The site on this bacterial DUF86 domain-containing protein posed a problem of mixed chemistry. Its largely helical surface set aliphatic and aromatic side chains right beside amides and carboxylates, so a binder had to cover greasy patches without leaving the neighbouring polar groups short of partners. Every structure and change in binding described here was predicted by a computational model, and none was observed in an experiment.

The target sequence was: MPNPRDIRDYLHDILHDIDNARNFTSNMSLPEFQADEKTIYAVAKCLENIGEAVKRMPDDIRDKYNIIPWREIAGMRDILSHEYFQVEVAEMWITVQNDLQSLEDAVKQILSEMEFRQ

The starting binder was a nanobody: EVQLVESGGGLVQPGGSLRLSCTASGMGSYIFAMGWYRQAPGNQRELAATINILGITNYADSVKGRFTISRDKNTVYLQMNSLKPEDTAVYYCHLEYRSGMRGRLDYWGQGTQVTVSS

Here is the predicted structure of the unmutated complex.
């Protein structure tokens, strides 16, 4: 069973990878991202890392924040493997631009509640 | 919450034109695809036209050359020209969301009636 310090480290890792994914895609359009294979692989690694860290979240946290699709996030690494490349790149772009905000909000809330637990 | 607001249906004579519109809210700035399906009484719902985030369009054979789909951000338009009685149907706006975090989600409008008769 992971101790609270380990959980905090995983949550901070998630925030770090979210920040990286946003920074790597800043000032880009979707067509520019689609043409930038180096940035595509960097963002893919960020999302893979988020998925791995999410697998480490205990069930009581997942149950409390059940609006977050924890299972789907944990599986993100699998969906980047070998489909039609530009469809997967568009899905990656949508993940970064639309979806990561709600995960970031949840992670910050979890960290805040851990700080104030008695 | 995700909402699809459709407009532009109505009654028109054969050979006439209508323009349908549908605006999506609650799904963020990037939506993988939007489009229109139609259902005549006694029939199954069928594709009329779609357009995806890559700009790729798909039309049913029965409407090619008469219908034009276009998209501006989260609003999709269907220009229907040279309308025929067989185009009479309820037209449903469709939103296809795809992302690494959320997978594939489909949303439907409530439908707008298009009637082509003398």

Numbering runs sequentially along each chain and follows no antibody scheme. All mutations were in the binder, and each mutant was made from and compared with the incumbent, the best design up to that point.

If Y30→A/Y97→L was made, the binder was predicted to bind far worse. In CDR1, Y30 had rested against the target's W93 and Q97, while Y97 in CDR3 had covered target I94 and hydrogen-bonded to N98 and D99. The mutant had no reliable pose, plausibly because two rings and their hydroxyls went at once. The starting design remained the incumbent.

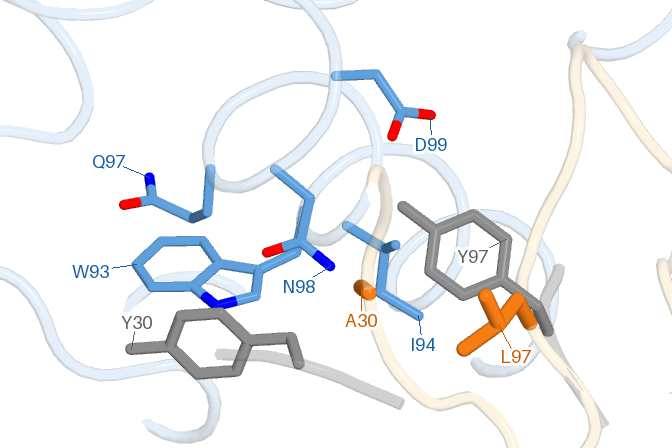
Y30→A/Y97→L laid onto the earlier pose near target W93, I94, Q97, N98 and D99, with old side chains gray, new ones orange and target residues blue. Throughout, dashed lines are the polar contacts of just the one model drawn; the text goes by what most predictions agree on, which may be fewer bonds.

With Y30→E/M101→Y, the binder was expected to bind much less tightly. A carboxylate replaced the CDR1 ring, and a phenol replaced the CDR3 methionine that had lain against target P69, I73 and D99. The model could not place this mutant with confidence, so neither mutation could be singled out, and both were dropped.

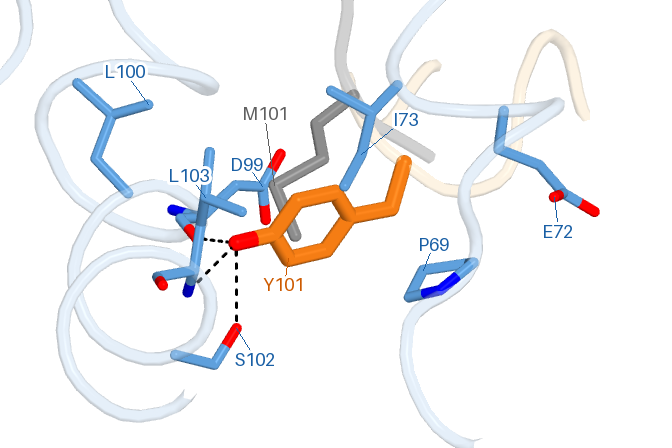
M101→Y among target P69, E72, I73, D99, L100, S102 and L103.

With M101→F applied, predicted binding was enhanced. The phenyl ring gave up target P69 but kept I73 and D99 and reached M76, T95, L100 and L103. A broad, nonpolar side chain apparently filled this mostly hydrophobic pocket more completely than methionine had. This mutant became the incumbent.

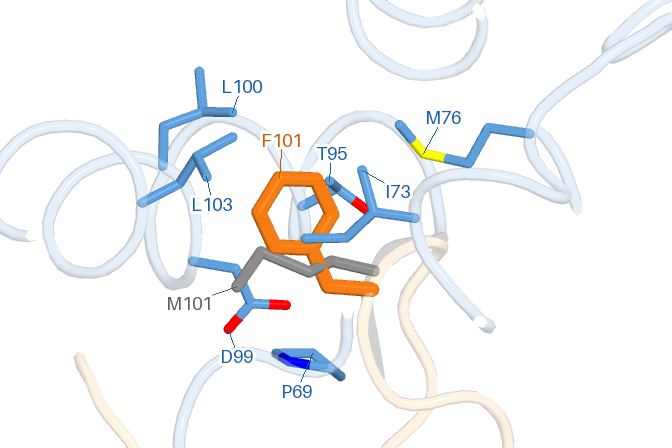
M101→F among target P69, I73, M76, T95, D99, L100 and L103.

If G100→L/L105→R was made, the model had the binder binding better, and both mutations were kept. Glycine in CDR3 had offered only a backbone hydrogen bond to target T95. Leucine preserved it and added a side chain against M76, I79, M92 and T95. Position 105 made no lasting contact before or after, so the newly covered hydrophobic patch was the likelier cause, although the two were never separated.

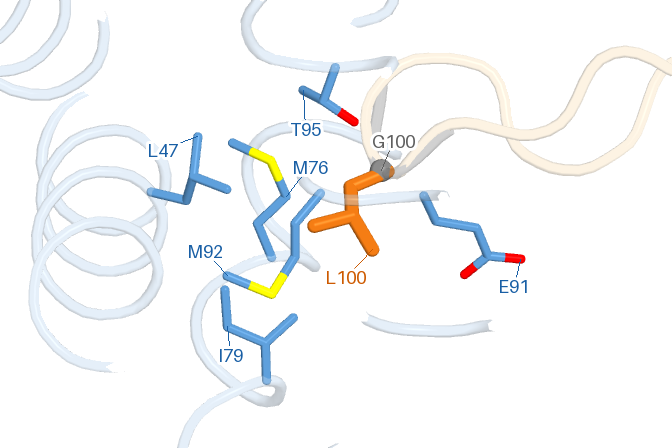
G100→L beside target L47, M76, I79, E91, M92 and T95.

With I31→T, the binder was expected to bind much less tightly. This CDR1 isoleucine had only grazed target I94, whereas threonine settled against it and made a backbone hydrogen bond to N98. Next door, however, the binder's Y30 came away from W93 and Q97. I31 may therefore have mattered mainly for shaping the loop, and it was retained.

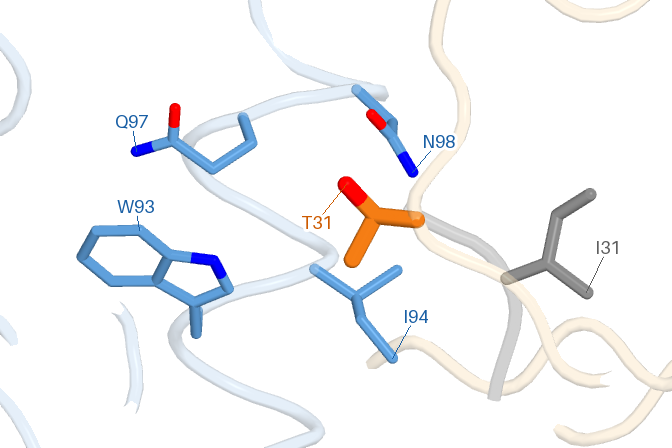
I31→T near target W93, I94, Q97 and N98.

With I31→L/Y97→K applied, predicted binding fell steeply, and the incumbent stood. No dependable pose emerged. Lysine might in principle have paired with target D99, but it could hardly reproduce a ring lying on I94 with hydrogen bonds to both N98 and D99. Leucine at 31 may also have unsettled CDR1.

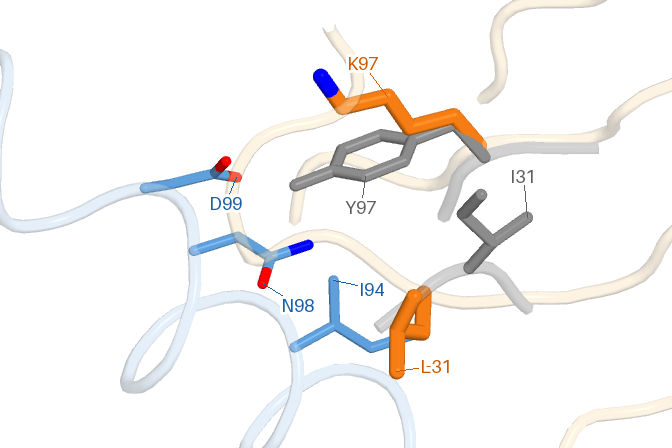
Y97→K/I31→L laid onto the earlier pose near target I94, N98 and D99.

If Y30→L/L100→I was made, the binder was predicted to bind far worse. Leucine at 30 touched only target N98, abandoning W93 and Q97. Isoleucine at 100 kept the backbone bond to T95, but its side chain exchanged target I79 and T95 for V87 and E91. Either the missing ring or the altered branching could have been costly, and neither mutation was kept.

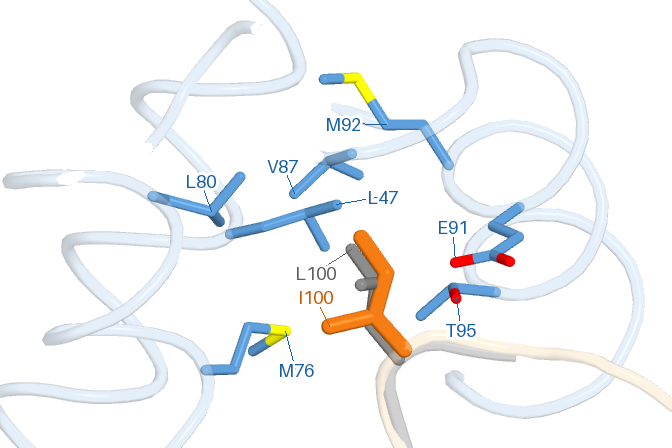
L100→I beside target L47, M76, L80, V87, E91, M92 and T95.

With L54→M/F101→M, the binder was expected to bind more tightly, and this became the incumbent. In CDR2, the longer methionine left target Q86 for L30 and Q34. M101 returned to its original, smaller footprint, while the binder's L100 picked up target L80 and V87. Since phenylalanine had earlier beaten methionine at 101, the gain may have come from M54 or from the repacking, but nothing isolated either.

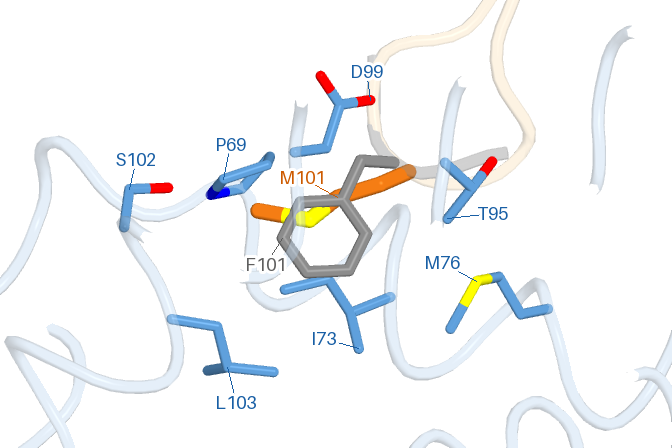
F101→M among target P69, I73, M76, T95, D99, S102 and L103.

With G28→Q/R98→E applied, computed binding was greatly reduced. R98 in CDR3 had lain against target E91, and glutamate put a like charge there, probably a repulsive one. In CDR1, Q28 reached target Q101 where glycine had just brushed N98, but the binder's Y30 lost W93 and Q97. The pair was discarded.

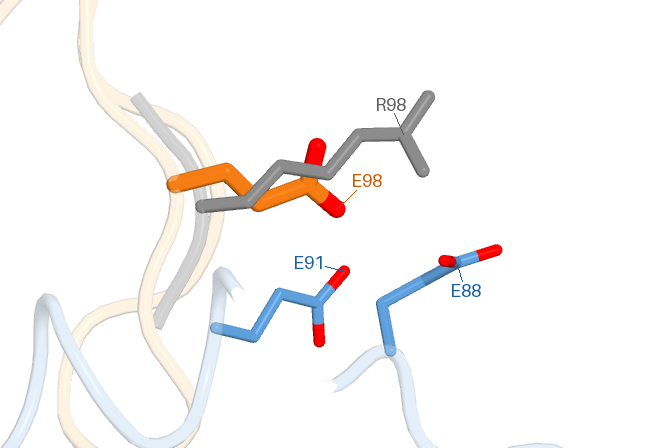
R98→E near target E88 and E91.

If I31→F/S99→R was made, the predicted binding was far worse, leaving the incumbent in place. S99 in CDR3 had sat against target I94 and T95 and hydrogen-bonded to D99. Arginine formed a salt bridge with D99 but lost T95, and F31 leaned on I94. The binder's Y30 again left W93 and Q97, a loss that the new contacts apparently could not repay.

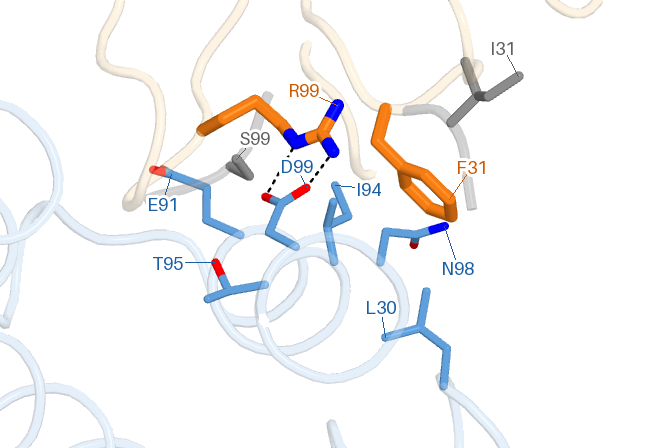
S99→R/I31→F near target L30, E91, I94, T95, N98 and D99.

With Y97→F, the binder was expected to bind less tightly, so tyrosine stayed. Removing just the hydroxyl cost the hydrogen bonds to target N98 and D99, and the ring no longer held any stable contact, even with I94. The hydroxyl thus seemed to tether the ring as well as satisfy two polar neighbours.

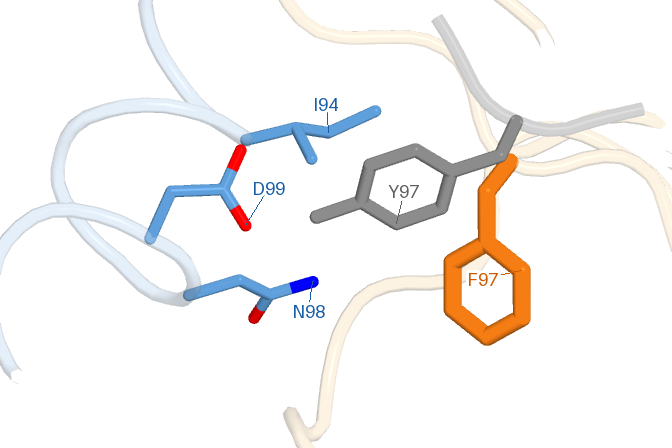
Y97→F near target I94, N98 and D99.

With R98→Y/L100→N applied, modelled binding was sharply reduced, and both were rejected. Tyrosine still touched target E91 but offered it no positive charge. Asparagine added hydrogen bonds to T95 and the M92 backbone, yet it placed an amide against hydrophobic M76 and I79, where the cost of shedding water may have outweighed those bonds. The binder's M54 also lost target L30 and Q34.

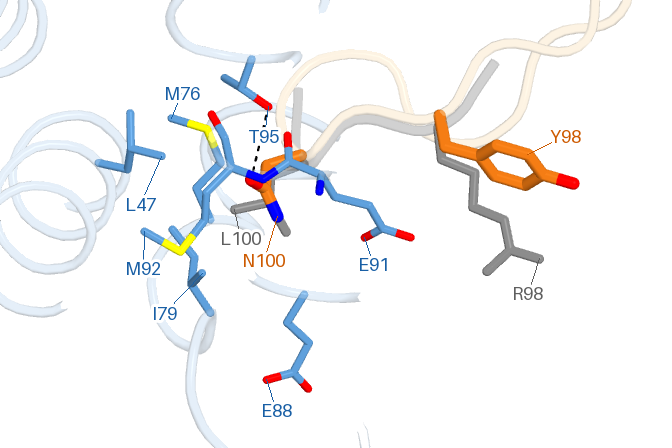
L100→N/R98→Y near target L47, M76, I79, E88, E91, M92 and T95.

If R98→K/S99→R was made, the binder was predicted to bind far worse, and the incumbent was unchanged. Lysine formed salt bridges with target E88 and E91, and R99 formed one with D99. Yet the binder's Y30 slipped off W93 and Q97 even with CDR1 unmutated, suggesting that a bulky residue at 99 could disturb the fit across loops.

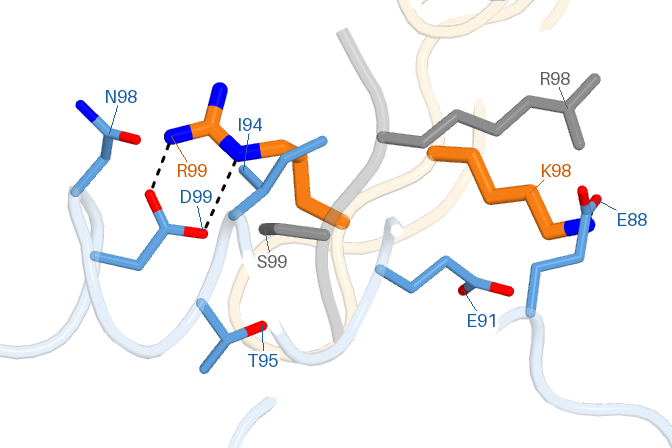
S99→R/R98→K near target E88, E91, I94, T95, N98 and D99.

With Y30→E/R98→Y, the binder was expected to bind much less tightly, and neither was carried forward. Glutamate kept contact with target W93 and Q97 and even hydrogen-bonded to W93, while Y98 stayed on E91. The contacts alone explained little of the drop, although partly burying one charge and removing another opposite E91 could both have hurt.

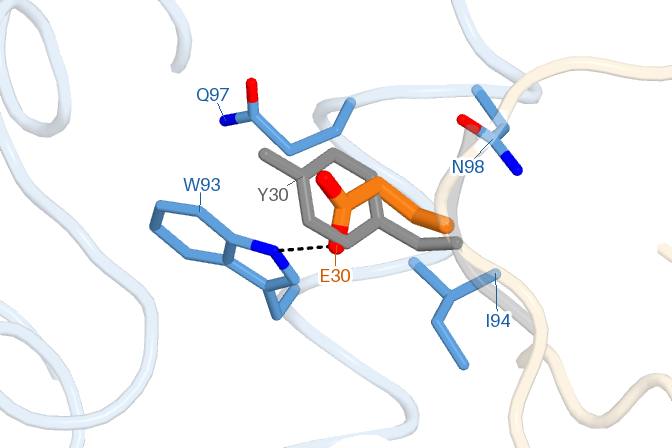
Y30→E near target W93, I94, Q97 and N98.

With F32→Y/S99→T applied, predicted binding was reduced. The CDR1 ring stayed on target A90 and I94 and gained a hydrogen bond to E88, and threonine preserved serine's bond to D99. Nearby, the binder's Y97 packed less against D99 and its M101 traded P69 for M76. These mixed shifts gave no clear cause, and the incumbent held.

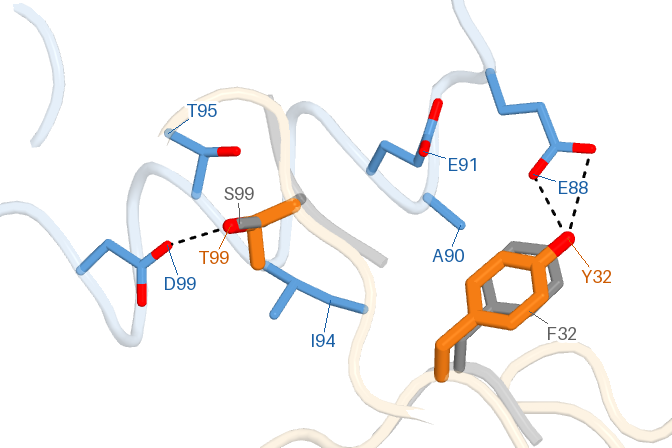
S99→T/F32→Y near target E88, A90, E91, I94, T95 and D99.

If M101→F/R102→Y was made, the model had the binder binding better, and this became the incumbent. Phenylalanine again spread across target M76, T95, L100 and L103, this time keeping P69 as well. Y102 in CDR3 gave up arginine's salt bridge to D99 but lay against both D99 and P69, whose ring suits an aromatic partner. The binder's R98 also regained its salt bridge with E91. The earlier result made F101 a likely contributor, while the share of Y102 stayed unknown.

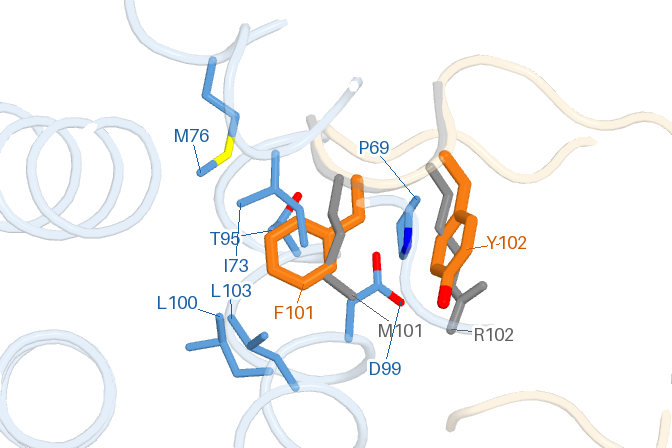
M101→F/R102→Y among target P69, I73, M76, T95, D99, L100 and L103.

With S99→R/L100→I, the binder was expected to bind much less tightly, and the pair was dropped. No trustworthy pose was found. A long side chain beside a β-branched one may have kept CDR3 from seating on target T95, where both original residues had made contact.

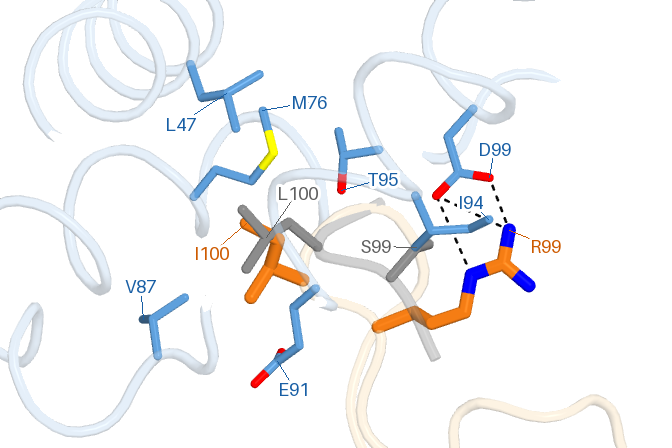
L100→I/S99→R near target L47, M76, V87, E91, I94, T95 and D99.

With Y30→W applied, computed binding was greatly reduced, so Y30 remained. This mutation alone left the model without a convincing pose. Aromatic character was evidently not enough, and the larger indole may not have fitted against target W93 and Q97.

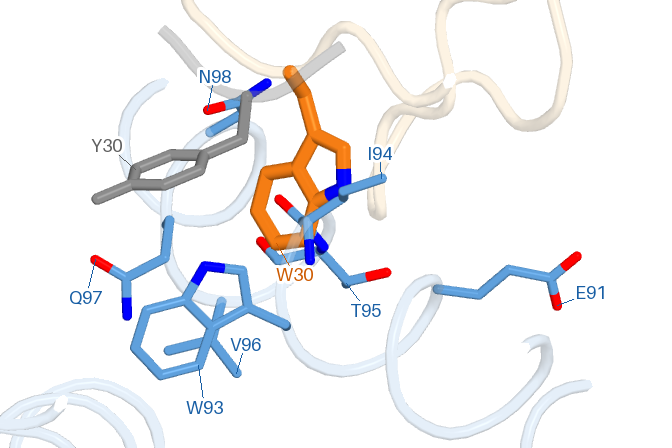
Y30→W laid onto the earlier pose near target W93, I94, T95, Q97 and N98.

If Y30→F/Y102→R was made, the binder was predicted to bind far worse, and the incumbent stood. The pose was again uncertain. Arginine at 102 had been compatible with earlier incumbents, which cast suspicion on the missing hydroxyl at 30, although that hydroxyl had shown no hydrogen bond to the target and was not tested alone.

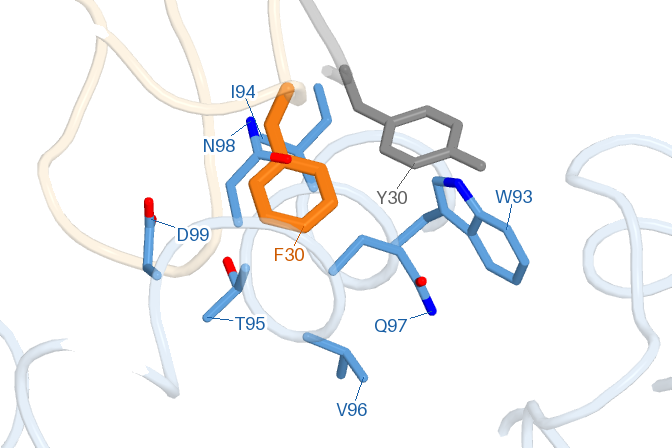
Y30→F laid onto the earlier pose near target W93, I94, Q97, N98 and D99.

The best design overall carried L54→M/G100→L/M101→F/R102→Y/L105→R. It was predicted to bind far better than the starting nanobody, through a confidently modelled interface.

Its sequence was: EVQLVESGGGLVQPGGSLRLSCTASGMGSYIFAMGWYRQAPGNQRELAATINIMGITNYADSVKGRFTISRDKNTVYLQMNSLKPEDTAVYYCHLEYRSLFYGRRDYWGQGTQVTVSS

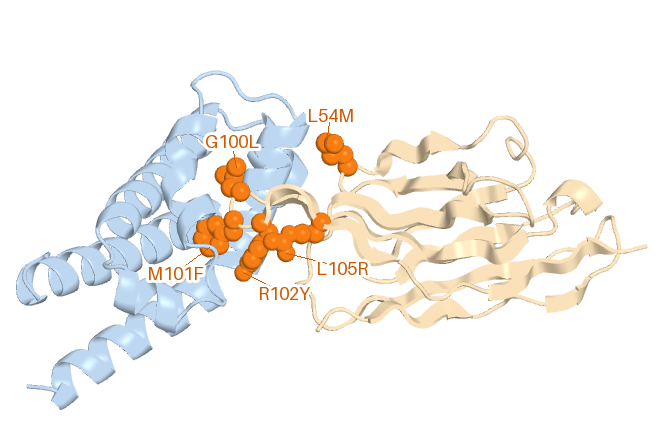
The final complex, with the target pale blue, the binder pale orange and the side chains that differ from the start shown as orange spheres.

Taken together, the predictions favored nonpolar bulk at the tip of CDR3: leucine at 100 against target M76, I79 and M92, and phenylalanine at 101 against I73, M76, L100 and L103, though methionine served there too. Around these they favored Y97 with its hydroxyl directed at target N98 and D99, a small serine at 99 bonded to D99, and arginine at 98 facing E91. In CDR1 they favored tyrosine at 30 on target W93 and Q97, with I31 left alone and F32 on A90 and I94. The unmutated I53 also covered target I94, while M54 and Y102 had support only from paired mutations. The things to avoid, again often judged from pairs, were an acid opposite target E91, a polar or β-branched residue at 100, arginine at 99, and any new hydrogen bond or salt bridge bought at the price of dislodging Y30.